The surface this nanobody covers on LptE, an LPS-assembly lipoprotein from Oceanospirillum, runs from a strand through a loop and onto a helix, mixing oily side chains with polar and acidic ones. All the complexes here are predictions, and every effect on binding is judged by computation, with nothing measured.

Target sequence: MFRIITKGSAAVLLALLVSSCGFQLRGSAGFPAELSPLHLSSQANTLYNALSTQLRQGGVVLDDQTENAHWRLWLSEVRHSKKQTTYTSGASSYDLQSEVDFQLLNKAGKAVTALRTLRTSRTYTSNDNLYSEASDIAALRFEMERDLASRISRQLSQTQLPKPEQDQP

Starting nanobody: QVQLQESGGGLVQPGGSLRLSCIASGRTSSIFSIGWFRQVPGKERTFVSGIYLAVGSTYYVNSVKGRFTISRDRAKNTVYLQMNSLKPEDTAVYYCAARGLTSPKQYWGQGTQVTVSS

This is the structural model for those sequences.
């Protein structure tokens, strides 16, 4: 009886500790708890505002100091391209593409995920712009960057990272 | 798939003000931009003002800069054109037009008459 109670109490305590630690963190805010604290690189990156807003809204703790964060999200600059696809009687059609690379790094700067490239594209035809071709393309590129930021967020929400107590030596 | 309804036109004295409304319905989440255009009888429709809905940037033809203001209310799916310091040369039928992100097709309202006369 004493030994059974002692072993049962240890298993119940362990189960309570696991339960009380808030273990099931996927699906509540959409991001794993292990992602926080996160350093998001470079405020000069054009994705910064959209991505930081989405991460914070999803409950990710962002820190401006890399030494305070468990992970760093590295981002390349966004690369834009415009390729003419057809020309017909005063109207040009373009394939607009935007792409970005991203990777999670640990505190030491070592990669903990593969380098990933995300791409988005739009078709644009110049014959019915709102104000100008340039203003239309600028507004489209803004929306394409927001799409890239949303896709990075979704991939981060699906990323499996070791929990701090699971990262044993 | 998008329907547009203009309102707010009328007769006004020079120097007066009007506010035009463009209410969008249907598949409004697909709208990329909304613009105001105007047409004088016998002439082609011309651009007045426009807004890109996601980025929020706005544009004006030079003759209305400082006098007209385009704005939006996302909750009401409505774009407004506030027209101040109206001049007789602003007399026209005013149309709103919407363009979608995935299709170059424009959707037009039926127009609202603005008349500026002494």
């Amino acid at each position: 009886m004493f030994r059974i109670i002692t072993k049962g109490s240890a298993a119940v305590l362990l189960a309570l500790l696991v339960s009380s630690c808030g273990f099931q963190l996927r699906g509540s805010a959409g991001f794993p708890a292990e992602l926080s604290p996160l350093h998001l690189s470079s405020q000069a990156n054009t994705l910064y505002n959209a991505l930081s807003t989405q991460l914070r809204q999803g409950g990710v703790v962002l820190d401006d100091q890399t030494e305070n964060a468990h992970w760093r999200l590295w981002l390349s600059e966004v690369r834009h391209s415009k390729k003419q696809t057809t020309y017909t009687s005063g109207a040009s059609s373009y394939d607009l593409q935007s792409e970005v690379d991203f990777q999670l790094l640990n505190k030491a700067g070592k990669a903990v995920t593969a380098l990933r490239t995300l791409r988005t594209s739009r078709t644009y035809t110049s014959n019915d712009n709102l104000y100008s071709e340039a203003s239309d393309i600028a507004a489209l590129r803004f929306e394409m960057e927001r799409d890239l930021a949303s896709r990075i967020s979704r991939q981060l929400s699906q990323t499996q990272l070791p929990k701090p107590e699971q990262d044993q030596p | 798939q998008v329907q547009l309804q203009e309102s707010g036109g009328g007769l006004v004295q020079p120097g007066g003000s009007l506010r035009l409304s463009c209410i969008a319905s249907g598949r409004t989440s697909s709208i990329f931009s909304i613009g105001w255009f105007r047409q004088v009888p016998g002439k082609e429709r011309t651009f007045v003002s426009g807004i890109y809905l996601a980025v929020g940037s706005t544009y004006y033809v030079n003759s209305v800069k400082g006098r007209f203001t385009i704005s939006r209310d996302r909750a009401k799916n409505t774009v407004y054109l506030q027209m101040n310091s109206l001049k007789p040369e602003d007399t026209a039928v005013y149309y709103c037009a919407a363009r979608g992100l995935t299709s170059p097709k424009q959707y037009w309202g039926q127009g609202t008459q603005v008349t500026v006369s002494s």

Numbering runs sequentially along each chain, without an antibody scheme. Below, residues numbered 122 or higher belong to the target, and the rest to the binder. Each mutant is built on and compared with the current lead, initially the starting nanobody.

Problem: What happens with phenylalanine in place of Ser57, glycine in place of Lys105 and arginine in place of Gln106? Ser57 in CDR2 and Lys105 in CDR3 have no stable contacts, and Gln106 only grazes Asp128.

Solution: The mutant comes out ahead in the prediction and becomes the current lead. Phe57 rests against Ala139 and Phe142, the Gly105 backbone hydrogen-bonds to Asp128, and Arg106 lies along Asp128 and Leu130. Covering oily helix surface and bringing a positive charge near an acid could both help.

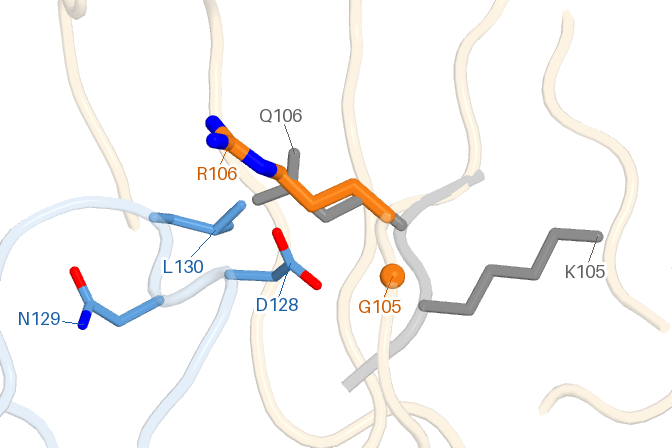
Arginine in place of Gln106 and glycine in place of Lys105 near Asp128, Asn129 and Leu130, with old side chains gray, new ones orange and target residues blue. Dashes in these pictures mark polar contacts in a single prediction; only those that persist from model to model count as bonds in the text.

Problem: How does threonine in place of Ser33 fare alongside phenylalanine in place of Ala54? Ser33 in CDR1 brushes Leu130, while Ala54 in CDR2 skims Glu143 and Arg146.

Solution: Predicted binding is essentially unchanged, so the current lead stays. Thr33 sits more snugly against Leu130, but the Phe54 ring finds no lasting partner, and probably adds little buried surface.

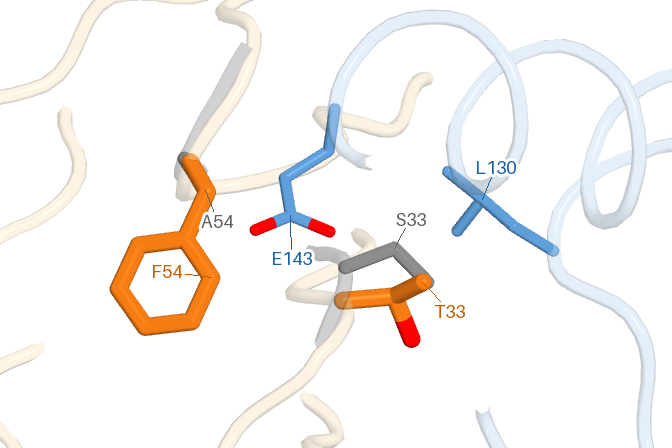
Threonine in place of Ser33 and phenylalanine in place of Ala54, with Leu130 and Glu143.

Problem: What follows from serine in place of Phe57, phenylalanine in place of Tyr59 and methionine in place of Thr102? Phe57 covers Ala139 and Phe142, Tyr59 in CDR2 meets Tyr131 and Ser135, and Thr102 in CDR3 touches Thr123.

Solution: The predicted effect is strongly negative. Phe59 keeps the tyrosine's partners, but Ser57 and Met102 hold nothing steadily. Uncovering the oily helix patch is a likely cost, though the substitutions are not separated.

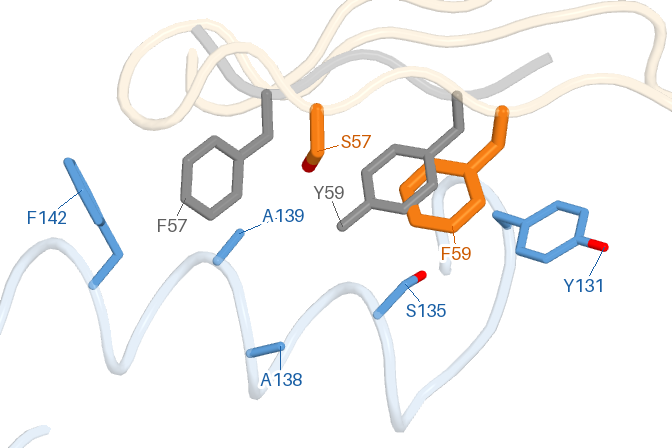
Phenylalanine in place of Tyr59 and serine in place of Phe57, with Tyr131, Ser135, Ala139 and Phe142.

Problem: What about leucine in place of Gly35, lysine in place of Tyr59 and isoleucine in place of Leu101? Gly35 in CDR1 just reaches Leu130, Tyr59 lies against Tyr131 and Ser135, and Leu101 in CDR3 meets Tyr124 and Leu140.

Solution: This mutant comes out far behind in the prediction. Leu35 reaches Tyr131, but Lys59 makes only glancing contacts, Ile101 loses Tyr124, and framework Phe47 leaves Leu130. Added bulk at 35 may displace the target loop, and a flexible lysine may cover it less well than a ring.

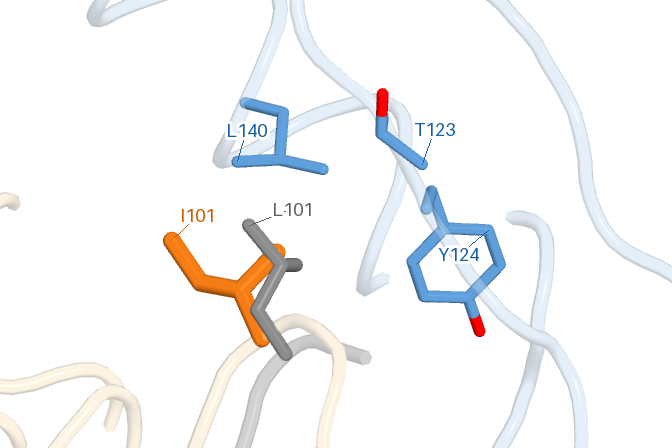
Isoleucine in place of Leu101, with Thr123, Tyr124 and Leu140.

Problem: How does the binder respond to histidine in place of Tyr59 and lysine in place of Arg99? Tyr59 contacts Tyr131 and Ser135. Arg99 in CDR3 forms a salt bridge with Asp136, touches Asp128 and Leu130, and hydrogen-bonds to the backbone of Thr125, Asn127 and Asp128.

Solution: The pair is predicted to improve binding, and this mutant becomes the current lead. His59 keeps the ring contacts and adds a hydrogen bond to Ser135. Lys99 gives up the salt bridge, retains the Thr125 bond and settles along Asp128, Asn129 and Leu130, while Gly105 loses its Asp128 bond. A closer fit may outweigh the lost polar links, but neither substitution can claim the gain alone.

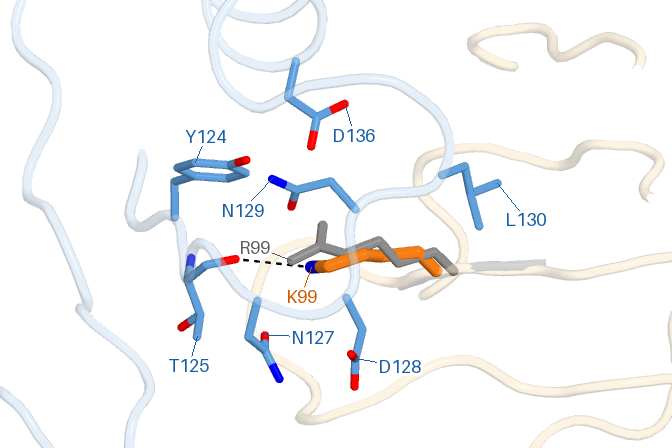
Lysine in place of Arg99, with Thr125, Asp128, Asn129, Leu130 and Asp136.

Problem: What comes of threonine in place of Ile31, methionine in place of Ile34 and phenylalanine in place of Ala54? In CDR1, Ile31 has no regular partner and Ile34 grazes Leu130, while Ala54 brushes Glu143.

Solution: The prediction is about level, and nothing is carried forward. Thr31 stays clear, Met34 still grazes Leu130, and Phe54 skims Arg146. These positions appear peripheral.

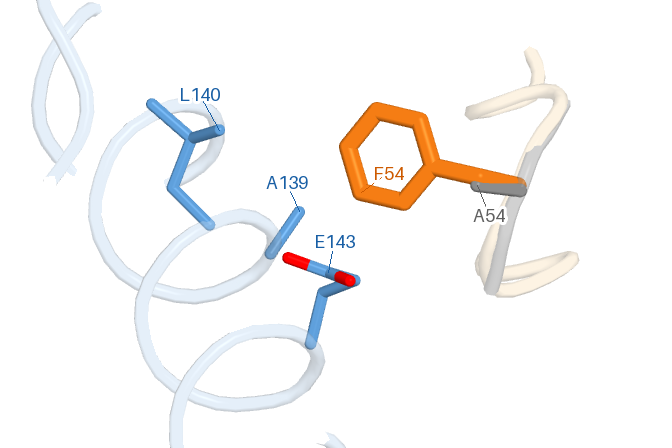
Phenylalanine in place of Ala54, with Ala139, Leu140 and Glu143.

Problem: Where do tyrosine in place of His59, arginine in place of Leu101 and glutamine in place of Arg106 take the design? His59 touches Tyr131 and bonds to Ser135. Leu101 meets Leu140 and pairs backbones with Thr125, while Arg106 lies along Asp128 and Leu130.

Solution: It comes out behind in the prediction. Arg101 adds contacts from Arg122 to Tyr124, with hydrogen bonds to Thr123, and Gln106 bonds to the Asp128 backbone, but Tyr59 loosens. Losing the Ser135 bond, removing a charge near Asp128 or placing one beside Leu140 could each offset the new contacts.

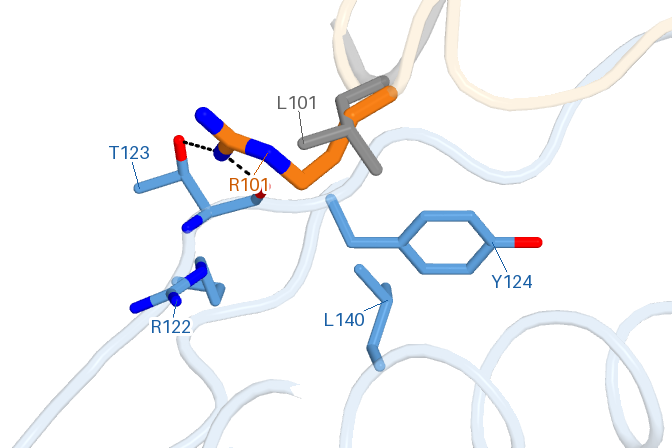
Arginine in place of Leu101, with Arg122, Thr123, Tyr124 and Leu140.

Problem: What is the effect of proline in place of Gly56 and serine in place of Thr102? Gly56 in CDR2 has no stable contact, and Thr102 leans on Thr123.

Solution: The predicted effect is neutral, and the current lead stands. Pro56 reaches Phe142, while Ser102 merely brushes Thr123 and Thr125. A small gain and loss may cancel, or neither may matter much.

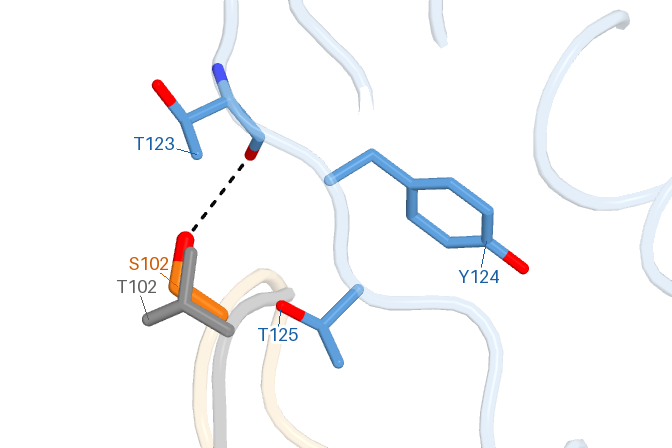
Serine in place of Thr102, with Thr123, Tyr124 and Thr125.

Problem: What happens with arginine in place of Tyr52 and lysine in place of Arg106? Tyr52 in CDR2 lies against Ser135, Asp136 and Ala139, hydrogen-bonding to the serine and aspartate. Arg106 contacts Asp128 and Leu130.

Solution: The pair is predicted to impair binding severely, and no reliable binding arrangement emerges. Since lysine preserves the charge at 106, suspicion falls mainly on position 52, where arginine lacks tyrosine's rigid ring and hydroxyl.

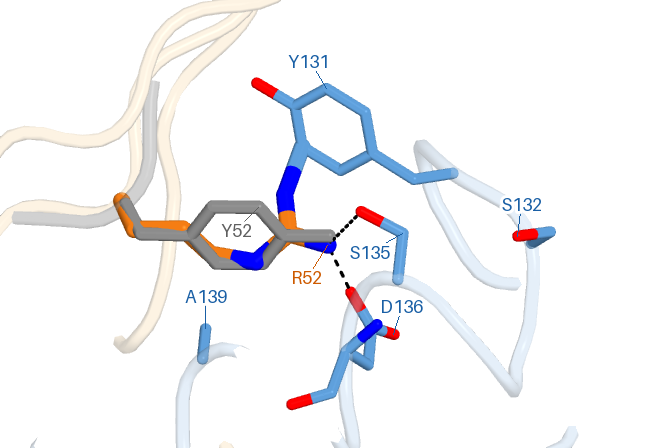
Arginine in place of Tyr52, with Ser135, Asp136 and Ala139.

Problem: How do threonine in place of Ser33 and phenylalanine in place of Ala54 behave now that the current lead has His59 and Lys99? Ser33 lightly touches Leu130, and Ala54 lightly touches Glu143.

Solution: Again the prediction hardly moves, and neither is kept. Thr33 meets Leu130 and Phe54 grazes Arg146, apparently too little to matter.

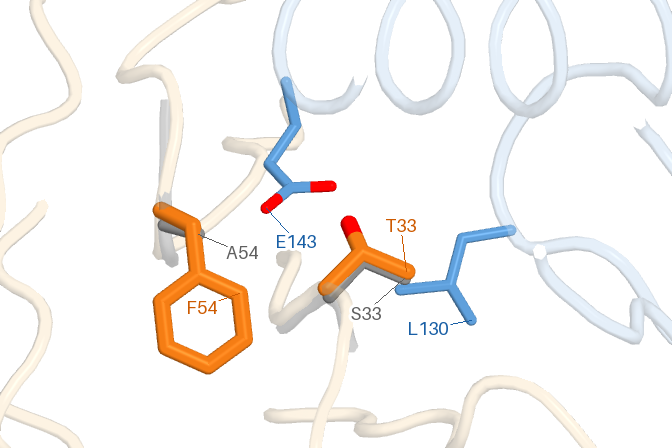
Threonine in place of Ser33 and phenylalanine in place of Ala54, beside Leu130 and Glu143.

Problem: What about proline in place of Ser33, histidine in place of Ala97 and isoleucine in place of Gly105? Ser33 and CDR3's Ala97 both skim Leu130, and Gly105 brushes Asn127 and Asp128.

Solution: The mutant comes out well behind in the prediction. The binder shifts, bringing Pro33 and, more loosely, His97 to Tyr131, while Ile105 touches nothing consistently. Phe32 loses Asp136 and Leu140, and Phe47 loses Leu130. The small original residues may leave room that the target loop needs.

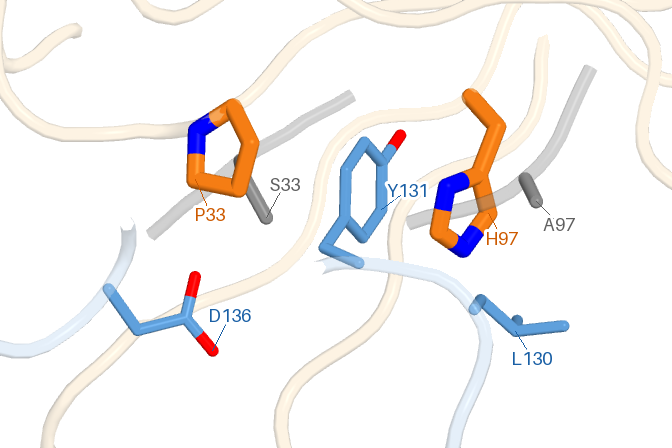
Proline in place of Ser33 and histidine in place of Ala97, with Leu130, Tyr131 and Asp136.

Problem: What results from serine in place of Phe57, tyrosine in place of His59 and glutamine in place of Arg106, all starting residues? Phe57 covers Ala139 and Phe142, His59 meets Tyr131 and Ser135, and Arg106 meets Asp128 and Leu130.

Solution: The predicted effect is sharply negative, with no dependable placement of the binder. The same changes at 59 and 106 cost less alongside Arg101 with Phe57 intact, which suggests, without isolating it, that this ring matters.

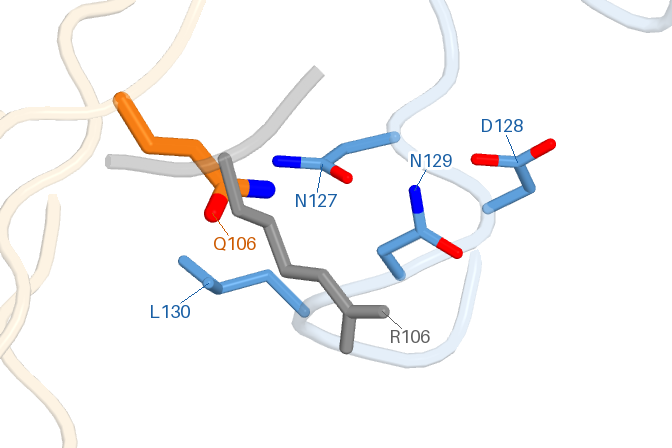
Glutamine in place of Arg106, with Asn127, Asp128, Asn129 and Leu130.

Problem: How do tyrosine in place of Phe32 and asparagine in place of Ser33 fare? Phe32 in CDR1 rests on Asp136 and Leu140, and Ser33 grazes Leu130.

Solution: They are predicted to impair binding greatly. Tyr32 keeps the same partners and Asn33 bonds to Asp136, but the binder moves: Tyr52 loses its Ser135 bond and Phe47 leaves Leu130. The new polar groups may favor an alignment that suits the remaining interface poorly.

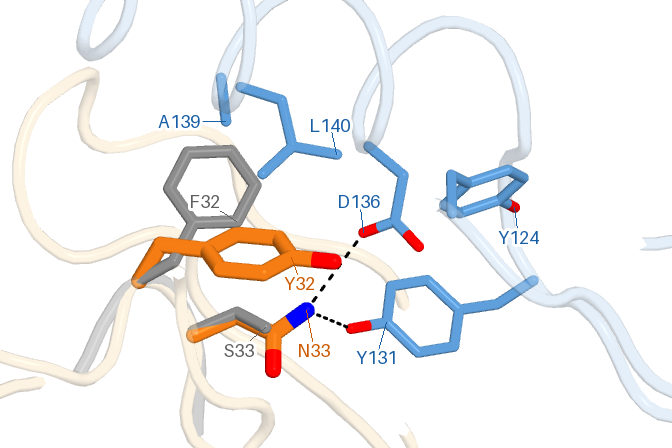
Tyrosine in place of Phe32 and asparagine in place of Ser33, with Tyr131, Asp136 and Leu140.

Problem: What follows from tryptophan in place of Phe32, asparagine in place of Tyr52 and isoleucine in place of Leu101? Phe32 meets Asp136 and Leu140, Tyr52 contacts Ser135, Asp136 and Ala139, and Leu101 engages Thr125 and Leu140.

Solution: This mutant comes out far behind in the prediction, and its position on the target is uncertain. Asparagine is probably too short to do tyrosine's job, though reshaping both partners of Leu140 may also contribute.

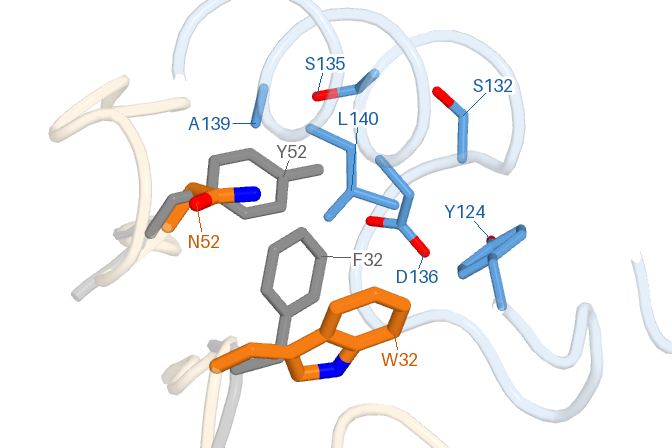
Asparagine in place of Tyr52 and tryptophan in place of Phe32, with Ser135, Asp136, Ala139 and Leu140.

Problem: What comes of tryptophan in place of Phe32, glycine in place of Ser33 and aspartate in place of Phe57? Phe32 touches Asp136 and Leu140, Ser33 brushes Leu130, and Phe57 covers Ala139 and Phe142.

Solution: The predicted effect is large and negative. Trp32 adds Tyr124 and Gly33 still brushes Leu130, but Asp57 has no stable partner, and Val55 loses Ala139 and Glu143. An acid plausibly suits neither the oily patch nor nearby Glu143.

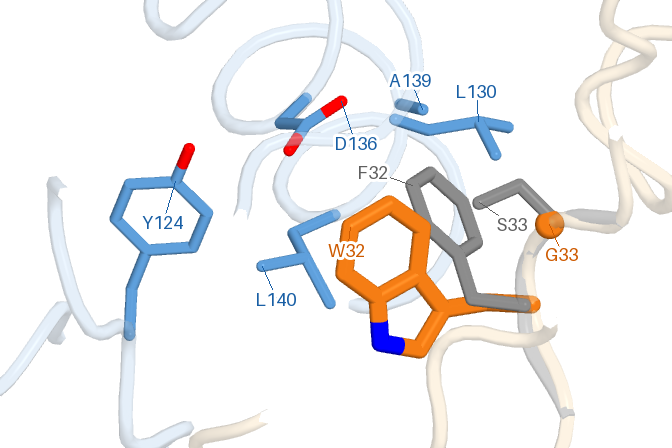
Tryptophan in place of Phe32 and glycine in place of Ser33, with Tyr124, Leu130, Asp136 and Leu140.

Problem: How does CDR3 take alanine in place of Pro104, lysine in place of Gly105 and tryptophan in place of Arg106? Pro104 skims Asn127, Gly105 skims Asn127 and Asp128, and Arg106 lies along Asp128 and Leu130.

Solution: The combination is predicted to impair binding. The Ala104 backbone bonds to Asn127, and Trp106 keeps arginine's partners while bonding to the Asp128 backbone. Lys105 stays unengaged, however, and both Lys99 and framework Phe37 lose Leu130. The bulky ring or an altered loop shape may disturb that packing.

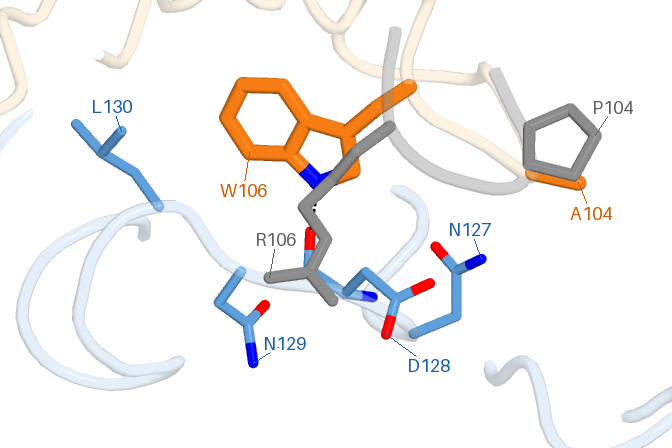
Tryptophan in place of Arg106 and alanine in place of Pro104, with Asn127, Asp128 and Leu130.

The best design is therefore the fifth mutant, carrying Phe57, His59, Lys99, Gly105 and Arg106. It comes out far ahead of the start in the prediction, with a confidently modelled interface.

Final nanobody: QVQLQESGGGLVQPGGSLRLSCIASGRTSSIFSIGWFRQVPGKERTFVSGIYLAVGFTHYVNSVKGRFTISRDRAKNTVYLQMNSLKPEDTAVYYCAAKGLTSPGRYWGQGTQVTVSS

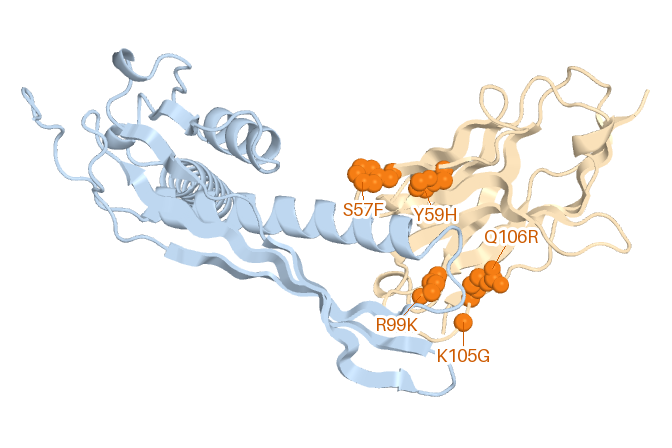
The whole final complex, with the target pale blue, the binder pale orange and side chains that differ from the start as orange spheres.

On the target's helix, the predictions favor aromatic and oily cover: Phe57 and Val55 over Ala139 and Phe142, and Phe32 and Leu101 around Leu140. Ser135 and Asp136 suit rings that can also hydrogen-bond, supplied by Tyr52 and His59. On the target's loop, they favor framework Phe37 and Phe47 against Leu130, long positive side chains at 99 and 106 beside Asp128, and small residues at 33, 35, 97 and 105. Lys99 and the Leu101 backbone fasten CDR3 to Thr125 on the strand.

Because the substitutions come in groups, these preferences remain inferences. The predictions argue against replacing Tyr52, putting small polar or acidic residues at 57, or crowding Leu130. Extra bulk at 54 brings no predicted gain, and new hydrogen bonds appear to be a poor trade when they disturb the surrounding fit.